The target was a DUF3256 family protein from unclassified Prevotella.

Target sequence: MKKLICFVALAFMMTININAQRKMAALFKEMPDSILSVLTKNNRLDMIDFMDAKMKAQVTNLLEGKSEMTMLSDDSLKIKMSDVMSIKMMVVDAKEEYDSCKQVVCMISTYTIPSTGDYESIVNYYSVKWHPLENPNLVVPLAPVPTSFKHDEKVMSTKPVY

Starting minibinder: MKSLSDISSKEFLELLREVRSAVSDFKENGGEEAAIEANLLMNLARDVAVENGISPSSVEKLFESLDESSGDEKSEDAMKALAEQMAKQ

Here is the predicted structure of the unmutated complex.
């Protein structure tokens, strides 16, 4: 009895995990170009195709530099955008709905000065329809992002993408 | 392709002026194409600045000033200050 219930629960969990993986990839494919304007839609589609094929997911971006997706999971991704900037996106739970969904996208952009190793992160939030959000009410508050730069609260606030 | 570390302070100042023009165009006319152009130039400006030792927070502070209706002279002074800071790196 107990072992049968455990098998059913495990099988159910495995099915959910497969669907969640396509969810981050689907959101990234649907993302407006204005949010990461250095990448074309074809760049983003190629990155996902390369990750699915277990290939190096490197593309030539609109600034003629190299960008590479380095991680893709059910609910997150990482991209080395340039020599000085990397991003992480995460789907996270919210306490209230944004565009009829209790999930939002958190995008962390980390800049590193090559000569000193100094770094700073900037955080942006979006609904699942990619509308910018200011300080969404998250189930788990975002941990402070690390920085080696001195700055005040006004400089560290998130800004909407134009 | 020219390395971002090879961009002169004069070229960086001109890039910042292009950002101002693209932001002004988006504010006046809207549309996704204008938003893409403004964000593309802003991304390039951040990368150039960081490559040359300027914090991204300093660049974001300048970008906030571009949303103001106070005219070009105040933003021009801030742009020149940033370019001079880059020249000292």
């Amino acid at each position: 009895m107990k072992k049968l219930i455990c098998f059913v629960a495990l099988a159910f969990m495995m099915t959910i995990n497969i669907n969640a993986q396509r969810k981050m990839a689907a959101l990234f494919k649907e993302m407006p170009d204005s949010i990461l304007s250095v990448l074309t839609k074809n760049n983003r589609l190629d990155m996902i195709d390369f990750m699915d094929a277990k290939m190096k997911a490197q593309v030539t971006n609109l600034l003629e530099g190299k960008s590479e997706m380095t991680m893709l999971s059910d609910d997150s991704l990482k991209i080395k955008m340039s020599d000085v900037m990397s991003i992480k996106m995460m789907v996270v739970d919210a306490k209230e709905e944004y565009d009829s969904c209790k999930q939002v996208v958190c995008m962390i952009s980390t800049y590193t000065i090559p000569s000193t190793g100094d770094y700073e992160s900037i955080v942006n939030y979006y609904s699942v329809k990619w509308h910018p959000l200011e300080n969404p009410n998250l189930v788990v508050p975002l941990a402070p992002v690390p920085t080696s730069f001195k700055h005040d609260e006004k400089v560290m606030s998130t800004k909407p993408v134009y | 392709m020219k390395s971002l570390s090879d961009i002169s302070s004069k070229e960086f100042l001109e890039l910042l002026r292009e950002v101002r023009s693209a932001v002004s165009d988006f504010k006046e006319n809207g549309g996704e194409e204008a938003a893409i152009e403004a964000n593309l130039l802003m991304n390039l400006a951040r990368d150039v600045a960081v490559e040359n030792g300027i914090s991204p927070s300093s660049v974001e502070k300048l970008f906030e000033s571009l949303d103001e209706s106070s005219g070009d002279e105040k933003s021009e002074d801030a742009m020149k200050a940033l370019a001079e800071q880059m020249a000292k790196q």

All structures and binding effects described here were predicted by computation, not measured.

The first mutant combined E32R and E64D, and its predicted affinity fell sharply. Binder E32, on helix 2, had only grazed target P32 and D33, whereas binder E64, on helix 3, had formed a salt bridge with target K159. The mutant could not be placed reliably. The shorter aspartate may have missed the lysine, although the charge reversal at position 32 could also have contributed.

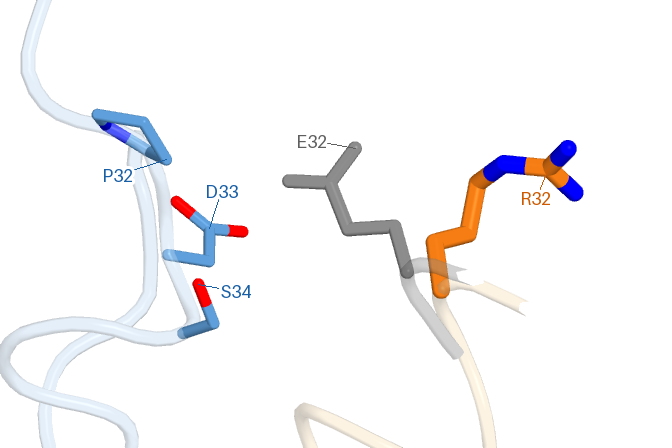
E32R overlaid on the earlier pose near target P32, D33 and S34, with the old side chain gray, the new one orange and target residues blue. Dashes in these pictures mark polar contacts in a single prediction; a bond that most other predictions lack is treated as absent in the text.

Next came N39L with V50F, and modelled affinity was much worse. On binder helix 2, N39 had hydrogen-bonded to the target backbone at S34 and Y162, while V50 had rested against target V84, Y111 and I113. No dependable pose emerged. A leucine side chain cannot form such bonds, and phenylalanine may have crowded the valine's site.

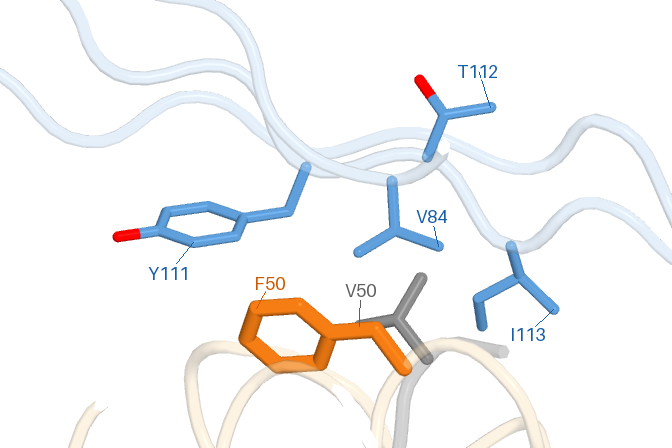
V50F beside target V84, Y111, T112 and I113.

Edited by M1S and P56K, the binder was expected to bind far less strongly. Its terminal M1 had touched target E64, and its P56, on helix 3, had lain against target Y111 and E120. The new binding geometry was uncertain, but lysine may have been too long or too costly to bury, even near a glutamate.

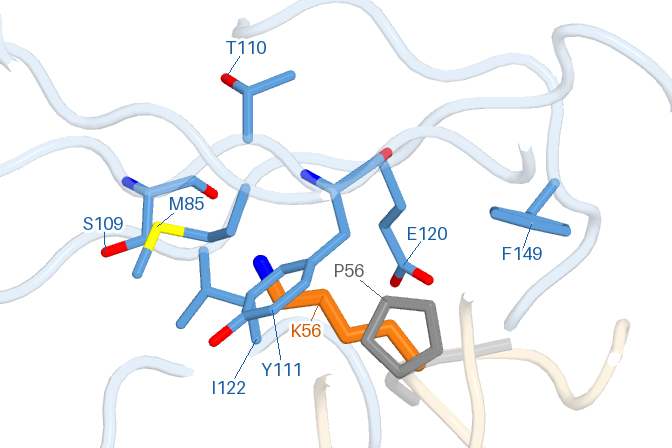
P56K overlaid on the earlier pose near target Y111, E120 and I122.

The I36A and P56A mutant gained predicted affinity and became the current lead. Binder I36, on helix 2, had contacted target D33, S34 and S37, whereas alanine merely brushed S37. Binder A56 kept the packing on target Y111 and E120 and added a backbone hydrogen bond to E120, plausibly because alanine has the amide hydrogen that proline lacks. Elsewhere, binder N43 gained a hydrogen bond to target S37, and binder S55 left target F149. Neither edit could be credited alone.

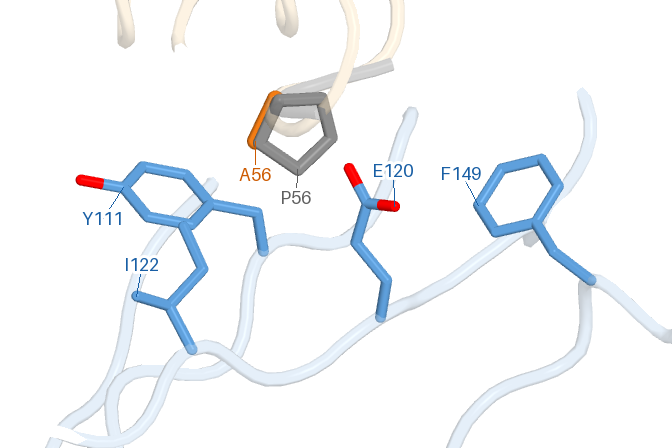
P56A beside target Y111, E120, I122 and F149.

With A56K and E60K added to the current lead, computed affinity dropped steeply. Binder A56 had met target Y111 and E120, and binder E60, a turn along helix 3, had leaned on target M156. No convincing complex was found. Lysine at position 56 had again accompanied a heavy loss, suggesting a poor fit for a long, charged side chain.

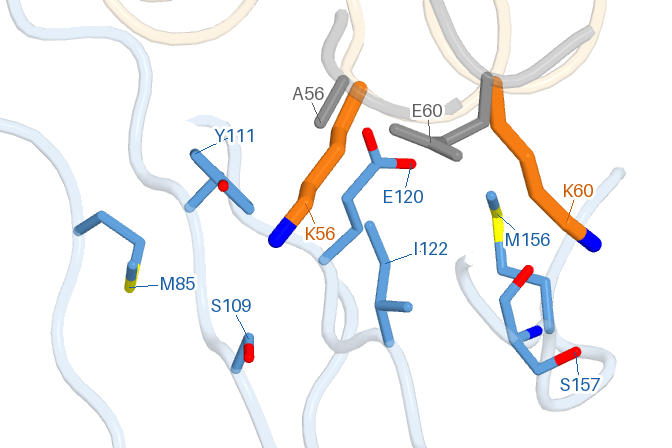
A56K and E60K overlaid on the earlier pose near target Y111, E120, I122 and M156.

V50F was then paired with E60S, and predicted affinity worsened greatly. Binder V50 had packed against target V84, Y111 and I113, and binder E60 against target M156, but the mutant's contacts could not be assigned. Both mutants containing V50F had fared badly, which pointed to limited room at position 50 without isolating the cause.

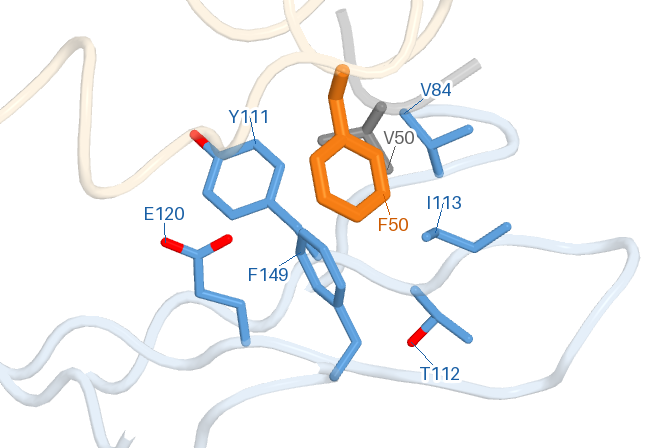
V50F among target V84, Y111, I113, E120 and F149.

When edited by N43S and R46M, the binder was predicted to bind about as strongly as the current lead, which was retained. On helix 2, serine lost the hydrogen bond from binder N43 to target S37 and scarcely reached target V38. Methionine gave up the hydrogen bond from binder R46 to target Y111 but still lay against that tyrosine. These polar contacts therefore appeared dispensable.

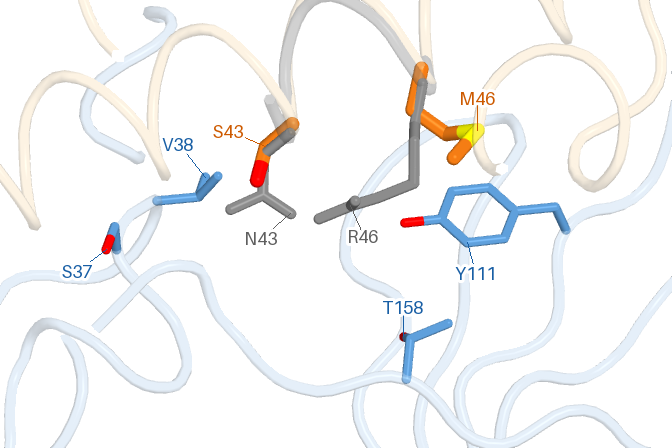
N43S and R46M beside target S37, V38, Y111 and T158.

The M1T and D67M mutant lost much of its modelled affinity. Binder M1 had been only lightly in touch with target L63 and E64, while binder D67, on helix 3, had hydrogen-bonded to target Y162. Removing that carboxylate seemed the likelier cause, though there was no trustworthy pose to support the inference.

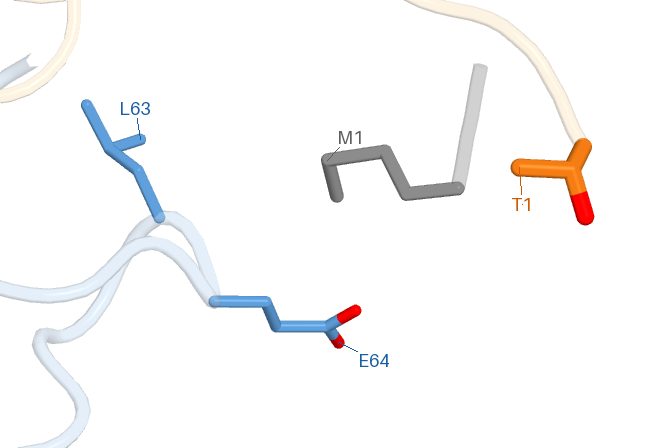
M1T overlaid on the earlier pose near target L63 and E64.

With A38L and N39D, expected affinity decreased markedly. Binder A38 had made no steady target contact, whereas its neighbor N39 had bonded to the backbone of target S34 and touched target V161. The mutant's placement was unresolved. Aspartate cannot replace asparagine as a hydrogen-bond donor, and leucine might also have disturbed the binder's own packing.

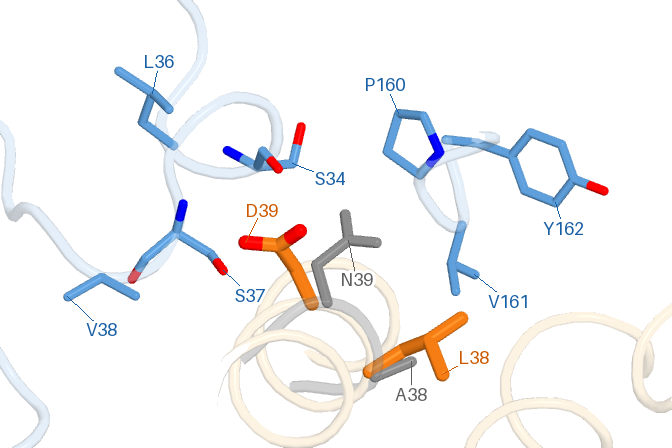
N39D and A38L overlaid on the earlier pose near target S34, S37, V161 and Y162.

D47F and A56I followed, and predicted affinity improved, making this mutant the current lead. Binder D47, on helix 2, had hydrogen-bonded to target S82 and touched V84. Phenylalanine instead spread across target V38, L63, S82, V84, M85 and Y111, a largely hydrophobic patch that presumably suited a ring better than a carboxylate. Binder I56 lost the backbone bond to target E120 but still packed on Y111 and E120, and also reached target I122.

Farther away, binder A36 and N39 settled against target S34, and A36 gained a backbone hydrogen bond to target S37 as binder N43 lost its bond there. Both edits enlarged the nonpolar contact, so either or both could have supplied the gain.

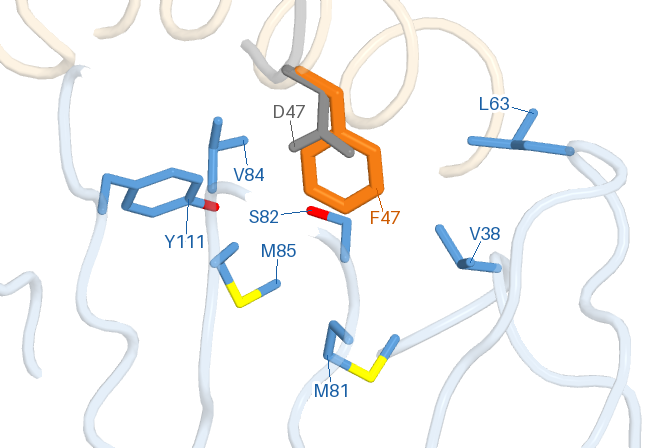
D47F among target V38, L63, S82, V84, M85 and Y111.

Once edited by E51V and E60I, the new lead was expected to bind much more weakly. Binder E51, on helix 2, had touched target V84 close to the like charge of target D83, and binder E60 had rested on target I122 and M156. Nonpolar replacements looked chemically reasonable, yet no reliable pose resulted. The old contacts did not explain the loss.

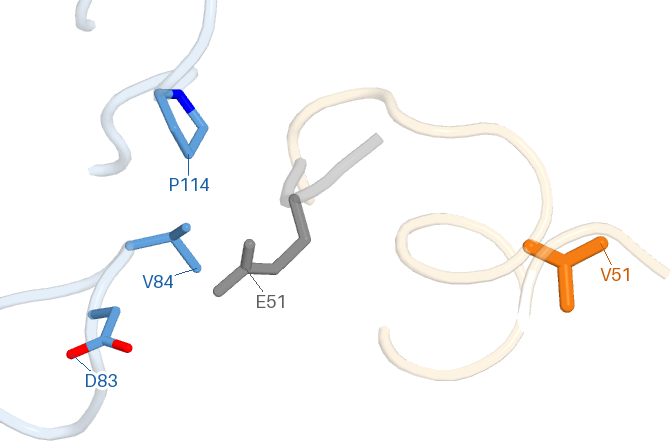
E51V overlaid on the earlier pose near target D83, V84 and P114.

The F47L and I56V mutant lost predicted affinity. Of the broad target patch under binder F47, leucine retained only M85. Valine at binder position 56 no longer reached target I122, although it regained the backbone bond to target E120. Binder N39 and N43 gained bonds to target S37, while binder A36 lost its hold on target S34 and S37. The new hydrogen bonds apparently did not repay the lost packing.

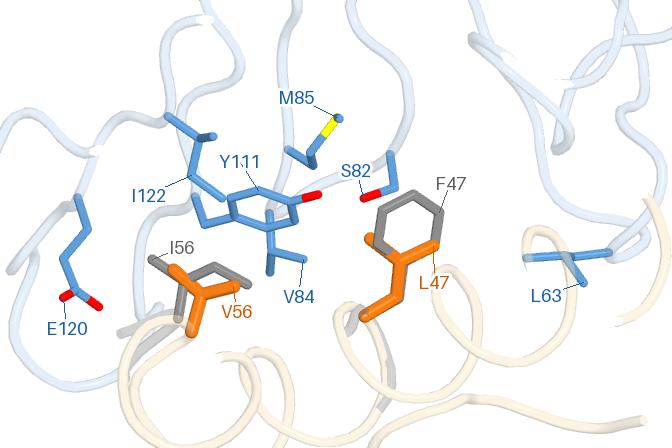
F47L and I56V beside target L63, V84, M85, Y111, E120 and I122.

With L40S and N43H, computed affinity decreased. Binder L40, on helix 2, had covered target S37, V38, L62 and L63, whereas serine kept the backbone bond to S37 and packed only on target S34. Histidine extended the contact at position 43 from target V38 to L36 and S37 as well. The whole binder shifted, gaining contacts with target L63 and Y162 through other residues but losing the bond from its N39 to target S34. Loss of the leucine's hydrophobic cover was a plausible cause.

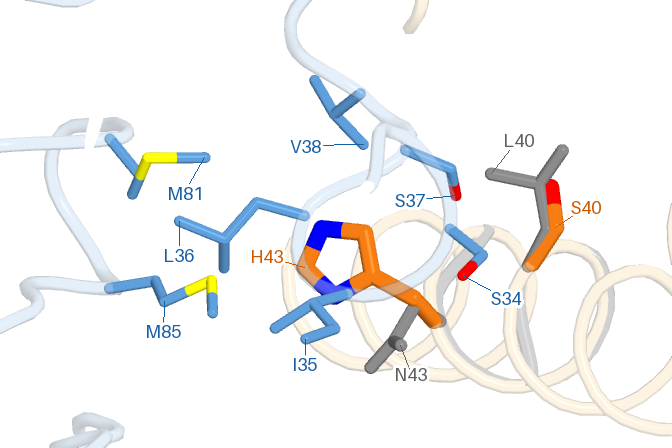
L40S and N43H near target S34, L36, S37 and V38, with the old binder overlaid on the new pose.

The next edits were F47H and E60D, and modelled affinity worsened severely. Histidine hydrogen-bonded to target S82 and still met L63, V84 and M85, but lost the phenylalanine's contacts with target V38 and Y111. The shortened binder D60 left target M156 and hardly reached I122. Binder A36 and N39 also lost hydrogen bonds to target S37 and S34, respectively. A more polar ring and reduced packing may both have been costly.

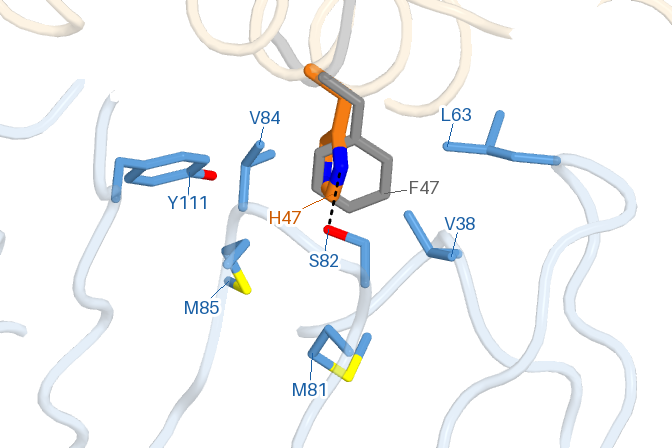
F47H among target V38, L63, S82, V84, M85 and Y111.

Edited by A36S and E60Y, the binder was predicted to bind about as well as before, and neither edit was kept. Serine exchanged the alanine's packing on target D33 and S34 for a hydrogen bond to the S34 backbone. Tyrosine preserved the glutamate's contact with target I122 but not M156. Binder I56 gained a backbone bond to target E120, while binder L40 lost its own to target S37. These exchanges seemed to balance.

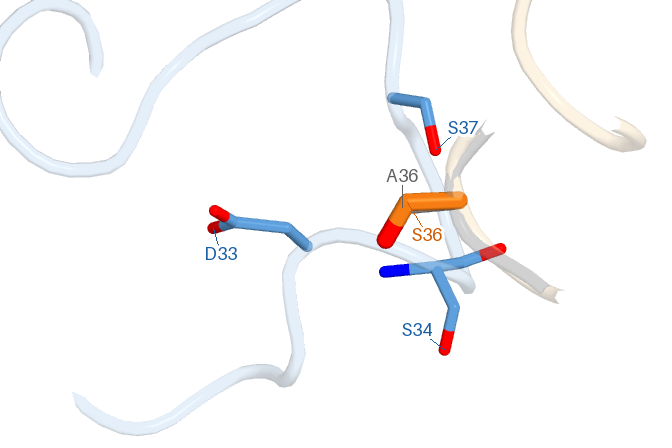
A36S beside target D33, S34 and S37.

The L40I and I56F mutant suffered a large loss of predicted affinity. Binder L40 had fitted against target S37, V38, L62 and L63, and binder I56 against target Y111, E120 and I122. Although both replacements were hydrophobic, no credible pose was obtained. Shape probably mattered, since isoleucine branches nearer the backbone than leucine, and phenylalanine adds rigid bulk.

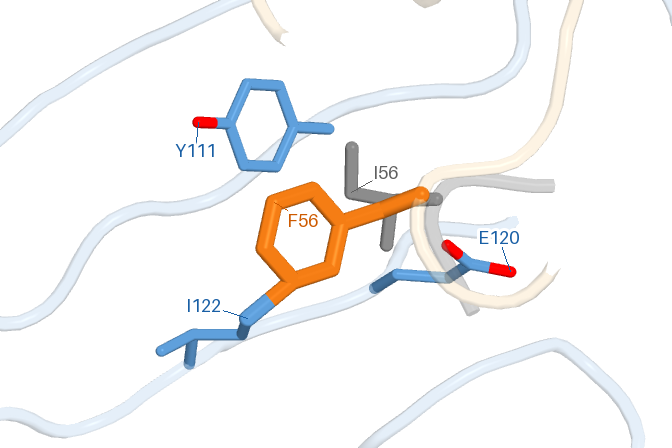
I56F beside target Y111, E120 and I122.

With A36L and I56R, expected affinity fell far below that of the current lead. Binder A36 had sat close to target D33, S34 and S37, and binder I56 against target Y111, E120 and I122. The new contacts were undetermined. Arginine at position 56 echoed the earlier lysine results, although the larger residue at position 36 could have shared responsibility.

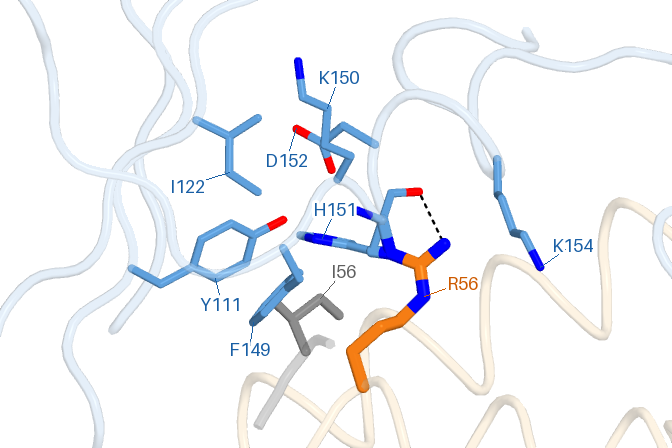
I56R near target Y111, I122, F149 and D152.

The best design overall carried I36A, D47F and P56I, with position 56 reached by way of alanine. It was predicted to bind far better than the starting binder, and its interface was modelled with confidence.

Final sequence: MKSLSDISSKEFLELLREVRSAVSDFKENGGEEAAAEANLLMNLARFVAVENGISISSVEKLFESLDESSGDEKSEDAMKALAEQMAKQ

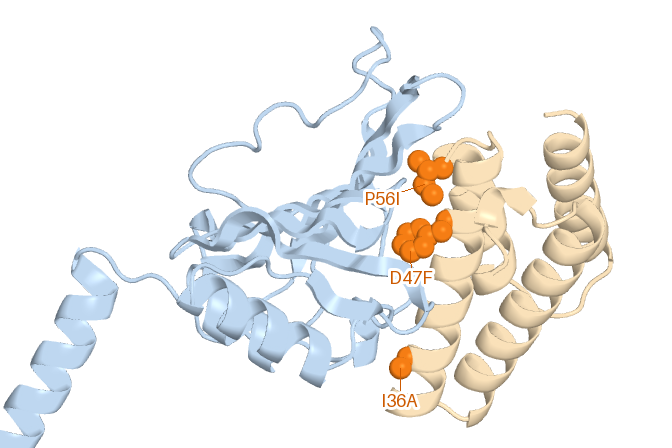
The final complex, with the target pale blue, the binder pale orange and the side chains that differ from the start shown as orange spheres.

The predictions favored a binder with closely fitted hydrophobic side chains along helices 2 and 3, although paired edits left each individual preference an inference. At binder position 47 they favored phenylalanine, spanning the target patch around V38, L63, V84, M85 and Y111, over aspartate, leucine or histidine. Flanking it were leucine at position 40, against target V38, L62 and L63, and compact valine at position 50, against target V84, Y111 and I113. Position 56 did best with a medium aliphatic side chain, isoleucine, that reached target I122.

Among polar contacts, the favored design kept binder N39 bonded to target S34 and S37, and the unedited binder S57 bonded to target E120. Binder position 36 accommodated small alanine or serine, positions 43 and 46 tolerated serine and methionine, and position 60 accepted glutamate or tyrosine, both long enough to pack on target I122. The predictions argued against lysine, arginine or phenylalanine at binder position 56, phenylalanine at 50, and the replacements tried at 39 and 40. They also suggested caution in altering binder E51, E64 or D67, or in placing lysine, serine, isoleucine or aspartate at position 60.